The target is a glyoxalase from Pseudomonadota.

Target sequence: MTNPITEQLGDLVIGIDHIAIAVADVDASIAHYSCALGFTLLERSEVSGDHSGMVYAVLKSGSSTVVLVQGTSPESQVSKFIAAFGTGMHHIAFAVKDLDAALSIVKETGGSVDTPVIADNGIRQAFLQRDAASGVRIELIERAEVPFSEKNVEGLFRALEAKDLY

Starting minibinder: SDAEERERRRRRRVKRELDRKIEDLRREVDRLSDSVPEITKQNFRNYLRDIKRMAETANARQIERLIDLLEAVKKELEQQ

Computed backbone of the complex, before any changes:
């Protein structure tokens, strides 16, 4: 009897696609990253769920992408995150070769996936359950070299909102 | 149409405001102390250039959000 080939999530990870940081004042944080730290602002947009929303900003330096997020009201999932944990890292997004395979491996190894696959404009992504040990949520993302889609960002926001997750 | 003309007038108004604020901020960067590193001054200039470029393809509502970014730049300058 041959042993099956066992895959693990790490084997599908290409790298870090971005980190997302929950902040109290996104425009102040953009100015600091851009003017004091020298990042380039690529996009500033707002998305809305059924009950609330958030502003997000995409900044880049070299191969690094930072996404700053701020809730538009106390009911925003971002504002709930800040109320529970303070400002700081909300999630790390790992780029993967095959999202469906990566999610299957997560489930087979005892992990939990908190959202459906959100797909638009060649970008597919999902949030895993927040890791209690680190306090950080992992996102898995599969995409070509394309800009963020507002529909993808909105879809992830709405998926957390619907379950009252943050 | 009249609605399209009103939107073009609104956009022109907010674009003029944005351009004025950018020029004011550029002058403030030029007035920063010589003790402020040149790279920091250049970061401000680059950011203001990027905001101006974004405004060229933005509608009036988007330009208003860019003006909010300029207010944040003013506060960041005060930290220098």
């Amino acid at each position: 009897m041959t042993n099956p080939i066992t895959e693990q999530l790490g084997d599908l990870v290409i790298g870090i696609d971005h980190i997302a940081i929950a902040v109290a004042d996104v425009d102040a944080s953009i100015a600091h990253y851009s003017c004091a730290l020298g990042f380039t602002l690529l996009e500033r947009s707002e998305v809305s769920g059924d009950h609330s929303g958030m502003v997000y900003a995409v900044l880049k330096s070299g191969s690094s992408t930072v996404v700053l997020v701020q809730g538009t009201s106390p009911e925003s999932q971002v504002s709930k995150f800040i109320a529970a944990f303070g400002t700081g890292m909300h999630h790390i997004a790992f780029a993967v070769k095959d999202l469906d395979a990566a999610l299957s491996i997560v489930k087979e190894t005892g992990g939990s996936v908190d959202t459906p696959v959100i797909a638009d404009n060649g970008i597919r992504q999902a949030f895993l359950q927040r890791d209690a040990a680190s306090g950080v949520r992992i996102e898995l993302i599969e995409r070509a070299e394309v800009p963020f889609s507002e529909k993808n960002v909105e879809g992830l926001f709405r998926a957390l909102e619907a379950k009252d997750l943050y | 149409s009249d609605a399209e003309e009103r939107e073009r007038r609104r956009r022109r108004r907010v674009k003029r405001e944005l351009d004025r604020k950018i020029e004011d901020l550029r002058r403030e960067v030029d007035r920063l102390s010589d003790s402020v590193p040149e790279i920091t001054k250049q970061n401000f200039r680059n950011y203001l250039r990027d905001i101006k470029r974004m405004a060229e393809t933005a509608n009036a509502r988007q330009i208003e959000r860019l003006i909010d970014l300029l207010e944040a730049v003013k506060k960041e300058l005060e930290q220098q």

Every structure and binding effect described here is computed, not measured.

The first mutant is T40->D/L69->I. Binder T40, on helix 2, grazes the target's C35, while L69, on helix 3, rests against the target's D27 and R44. The pair is predicted to weaken binding severely. The model cannot place this mutant on the target with confidence, so there are no new contacts to read and neither swap can be singled out. The starting design remains our reference, the best design so far, on which the next mutant is built.

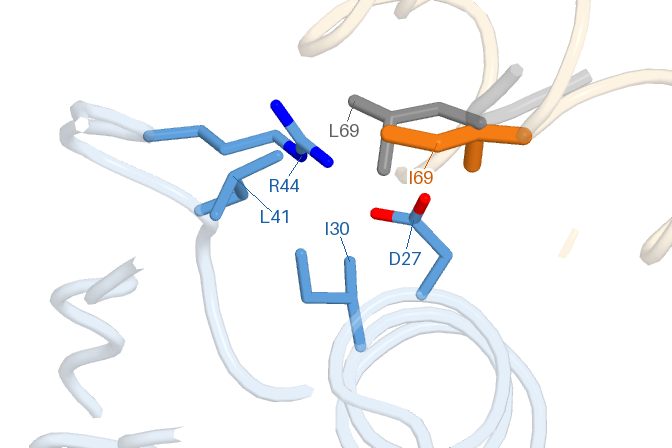
L69->I beside target D27, I30, L41 and R44, with the old side chain gray, the new one orange and target residues blue. The close-ups each come from a single predicted structure, whose polar contacts are dashed; the text goes by what most predictions agree on, which may be fewer bonds.

Next is M54->L. Binder M54, on helix 2, lies against L41 in a target strand. The model says the swap leaves the interface about as strong as before. Leucine keeps the L41 contact, as we might expect of a similarly sized hydrophobic residue. Binder D50 and R53 gain hydrogen bonds to the L41 backbone while binder E76 loses its hold on target H32, and these changes may cancel. The reference keeps methionine.

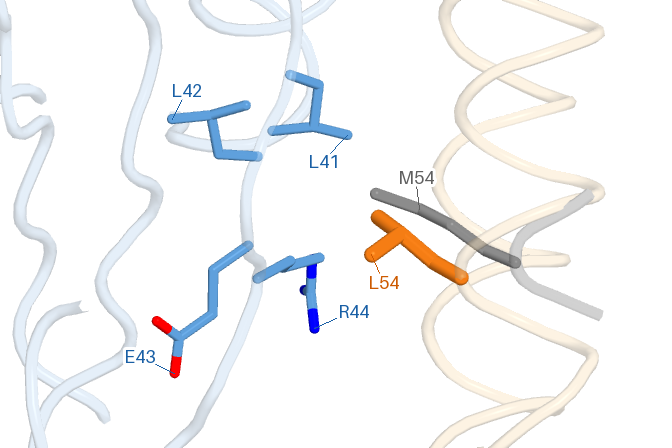
M54->L with target L41, L42, E43 and R44.

Consider R61->H/E76->K, both on helix 3. Binder R61 has no lasting target contact, whereas E76 touches target A31 and H32 and hydrogen-bonds to the histidine. If the binder takes on these swaps, its engagement will likely be impaired. H61 finds no steady partner, and K76 retains only A31. Binder M54 picks up target E43 and R44, but the mutant is dropped. Losing H32 may contribute, though the two swaps cannot be separated.

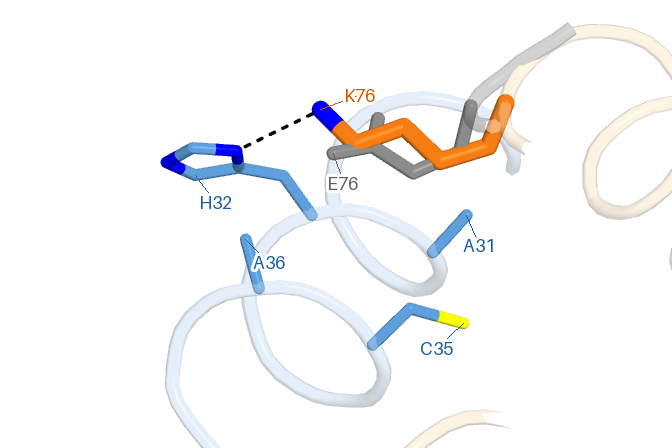
E76->K with target A31, H32, C35 and A36.

Now take L69->S, replacing the binder leucine that sits against target D27 and R44. Checked in silico, it looks like a major upgrade, and it becomes the reference. Serine only brushes target D27, I30 and R44. Elsewhere, binder R53 gains a hydrogen bond to the target's L41 backbone, M54 reaches target E43 and V73 meets target A31, while binder Y47 and E76 give up A31 and E76 loses its bond to H32. A bulky hydrophobic group is probably a poor neighbor for two charged residues, and a small polar one may let the helices settle more comfortably.

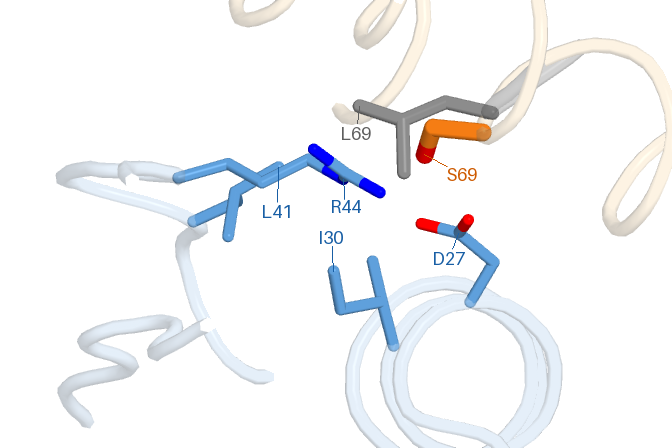
L69->S with target D27, I30, L41 and R44.

In V73->N, the old valine on binder helix 3 nestles against A31 and C35 of a target helix. Predicted binding drops with this swap. Asparagine makes only glancing contact with target A31, S34 and C35, and binder Y47 loses target I30. An amide likely pays for shedding water beside this largely nonpolar patch without earning a hydrogen bond in return. Valine stays in the reference.

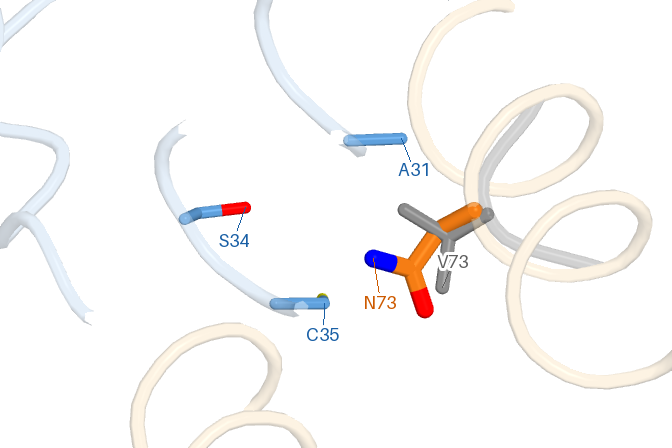
V73->N with target A31, S34 and C35.

The mutant R65->S shortens a helix 3 arginine that just skims target R44 and E46. The swap is predicted to weaken binding greatly and is discarded. Yet S65 hydrogen-bonds to target R44 through both its backbone and its side chain. The contacts do not explain this result, so notice that added hydrogen bonds need not mean a better design.

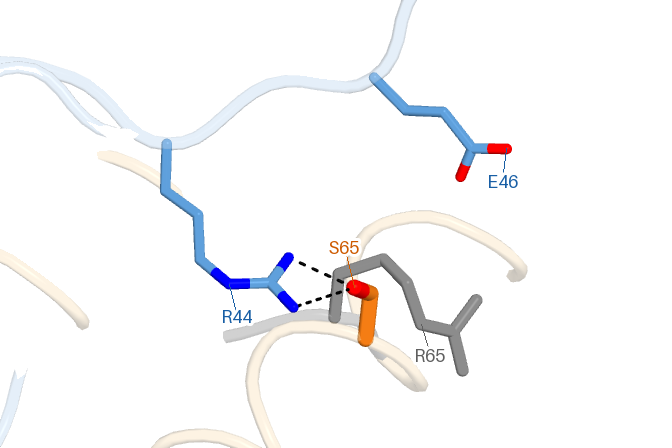
R65->S with target R44 and E46.

With M54->Y we return to the binder methionine, which now lies across target L41 and E43. The model says tyrosine weakens the interface drastically, and it finds no reliable bound arrangement. Since leucine is tolerated here, a plausible reading is that the large, rigid ring does not fit against the target strand. The reference is unchanged.

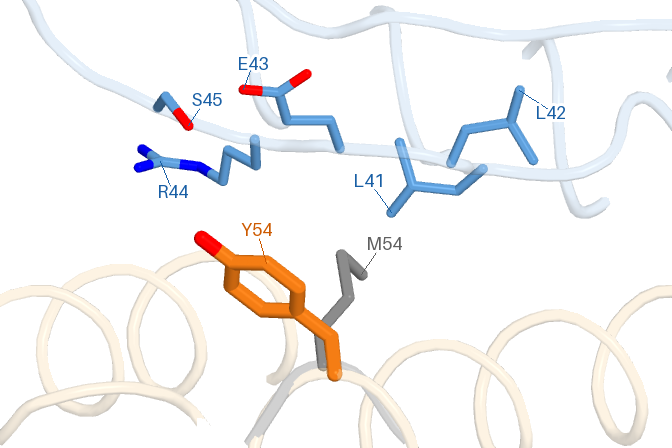
M54->Y, laid onto the earlier design's pose, with target L41, L42, E43, R44 and S45.

Next comes R53->Q/D68->K. Binder R53, on helix 2, hydrogen-bonds to the backbone of target L41, and D68, on helix 3, lightly touches target D27. With these swaps, engagement will likely be badly impaired, so neither is kept. Q53 and K68 both lack steady target contacts, and binder V73 comes away from target A31 and C35. Lysine might seem a natural partner for D27, but no salt bridge appears. The lost backbone bond is a possible cause, although it is not tested alone.

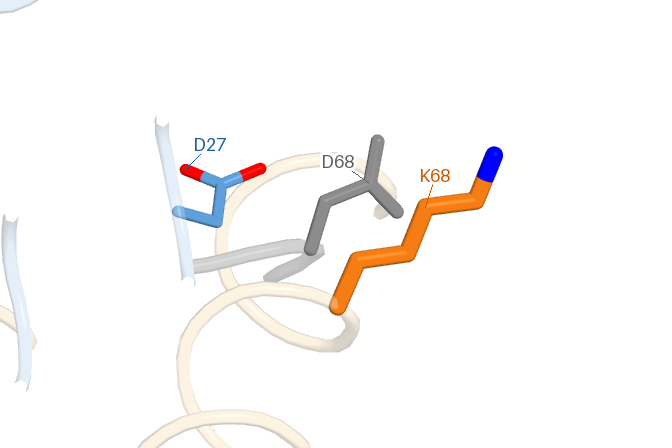
D68->K with target D27.

V73->A trims the binder valine that contacts target A31 and C35. In silico, this looks like an upgrade, and it joins L69->S in the reference. Alanine itself scarcely reaches those two residues, but helix 2 gains: binder N43 now touches target G38, and binder D50 lies against target L41 and hydrogen-bonds to its backbone. Taken with the asparagine result, this suggests that a small nonpolar residue lets the binder seat well without burying a polar group.

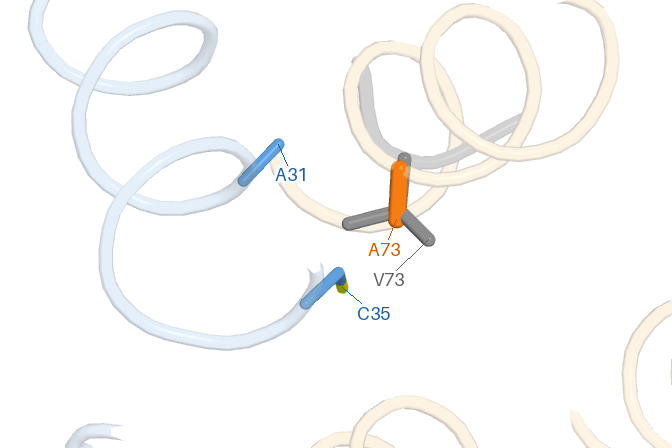
V73->A with target A31 and C35.

In D50->A/A72->R, we change that binder aspartate, with its bond to the target's L41 backbone, and a helix 3 alanine that rests on target D27. Computed binding falls, and the reference stands. A50 still touches L41, but its methyl group cannot hydrogen-bond. R72 spreads over target D25, D27 and A28 and forms a salt bridge with D25, while binder D68 no longer sits near the like-charged D27. These apparent gains may fail to repay the lost bond, or arginine may carry its own cost.

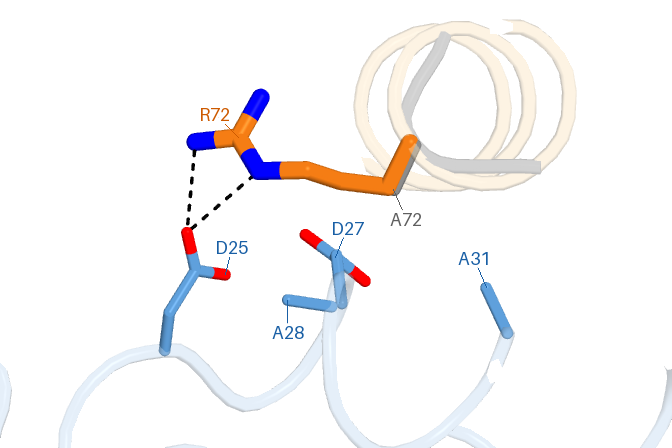
A72->R with target D25, D27, A28 and A31.

Turn to F44->L/Y47->A, two aromatic positions on binder helix 2. F44 leans on target C35, and Y47 covers target S34, C35 and L41. The pair is predicted to weaken binding sharply and is rejected. L44 still meets C35, but A47 loses L41 and hardly reaches S34 and C35. Binder S69 gains hydrogen bonds to target D27 and R44, which evidently fall short of compensating. Removing both rings probably leaves the nonpolar patch poorly covered, though we cannot apportion the loss.

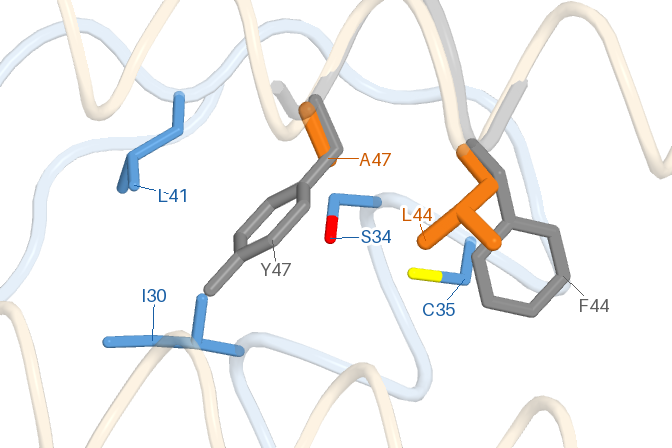
Y47->A and F44->L with target I30, S34, C35 and L41.

Now consider N43->F/A73->Y. Binder N43, on helix 2, hydrogen-bonds to the backbone of target C35 and touches C35 and G38, while binder A73 just brushes target A31 and C35. The model says these swaps weaken the interface greatly, and we keep neither. F43 retains both neighbors but cannot make the hydrogen bond, and Y73 presses against C35. The missing bond, crowding by the new rings, or both could be responsible.

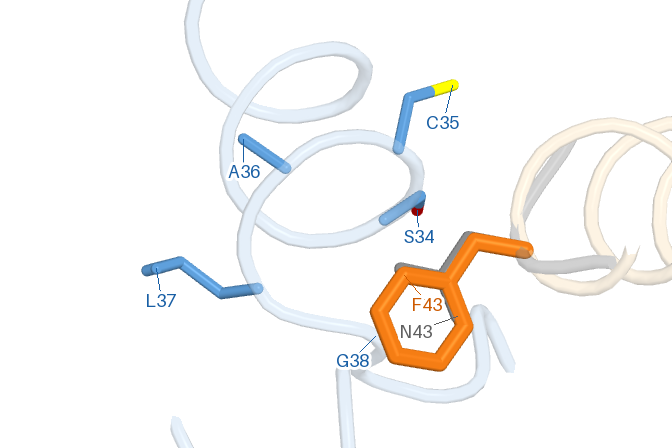
N43->F with target S34, C35, A36, L37 and G38.

F44->K replaces the binder phenylalanine that rests on target C35. If the binder takes on this swap, its engagement will likely be much poorer. Lysine still reaches C35, binder S69 gains a hydrogen bond to target D27, and binder D68 moves clear of that aspartate. The contacts alone do not account for the decline, but a flexible, charged chain is probably a poor cover for a fairly hydrophobic cysteine. The reference keeps phenylalanine.

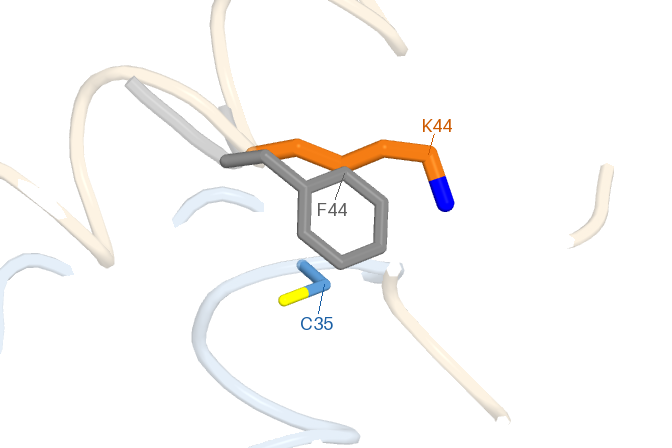
F44->K with target C35.

Next is M54->L/E76->M. Binder M54 lies on target L41 and E43, and E76 by now only skirts target A31, C35 and A36. Checked in silico, the pair looks like an upgrade, and it becomes the reference. L54 keeps both strand contacts, while M76 settles against target A31 and H32, where an uncharged, flexible chain may fit better than a carboxylate. The earlier neutral result for M54->L points toward M76, but it comes from a different background, so the credit stays with the pair.

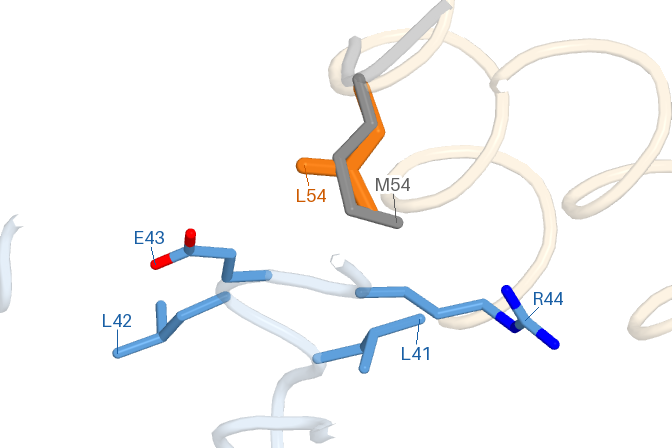
M54->L with target L41, L42, E43 and R44.

The mutant F44->L changes the binder phenylalanine on target C35, this time leaving Y47 in place. Predicted binding drops, and the swap is not adopted. Leucine keeps the C35 contact and binder L66 gains target R44, but binder M76 trades target H32 for C35. Since both leucine and lysine fare worse here, the broad aromatic face seems to matter, with the hydrophobic substitute apparently the less disruptive.

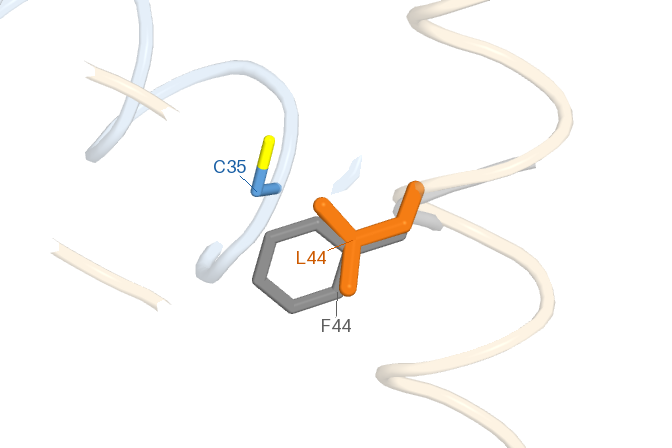
F44->L with target C35.

The best design overall carries M54->L/L69->S/V73->A/E76->M. It is predicted to bind far better than the starting design, with a confidently modelled interface.

Final minibinder: SDAEERERRRRRRVKRELDRKIEDLRREVDRLSDSVPEITKQNFRNYLRDIKRLAETANARQIERLIDSLEAAKKMLEQQ

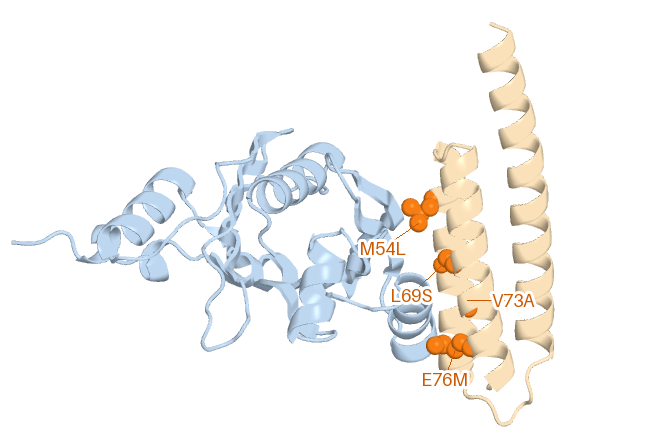
The whole final complex, with the target pale blue, the binder pale orange and side chains that differ from the start as orange spheres.

What does this target want from a binder? The predictions favor covering its helical patch around S34 and C35 with aromatic side chains, binder F44 and Y47. They also favor keeping polar groups that hydrogen-bond to its backbone: binder N43 to target C35, and binder D50 and R53 to target L41. The evidence for Y47 and these polar residues comes from double swaps and is less certain. Binder position 54 suits a medium aliphatic chain against target L41 and E43.

On binder helix 3, the predictions favor a small polar residue at 69, facing target D27 and R44, and a small nonpolar one at 73, facing target A31 and C35. Methionine at 76 fits against target A31 and H32. Binder R61 forms a salt bridge with target E46 in the final model, and R65 is worth keeping, though the reason is unclear.

The binder changes to avoid are tyrosine at 54, leucine at 69, asparagine and possibly bulky rings at 73, and lysine or leucine at 44. A new salt bridge or hydrogen bond is not enough by itself, since several mutants gain one and are still predicted to bind less well.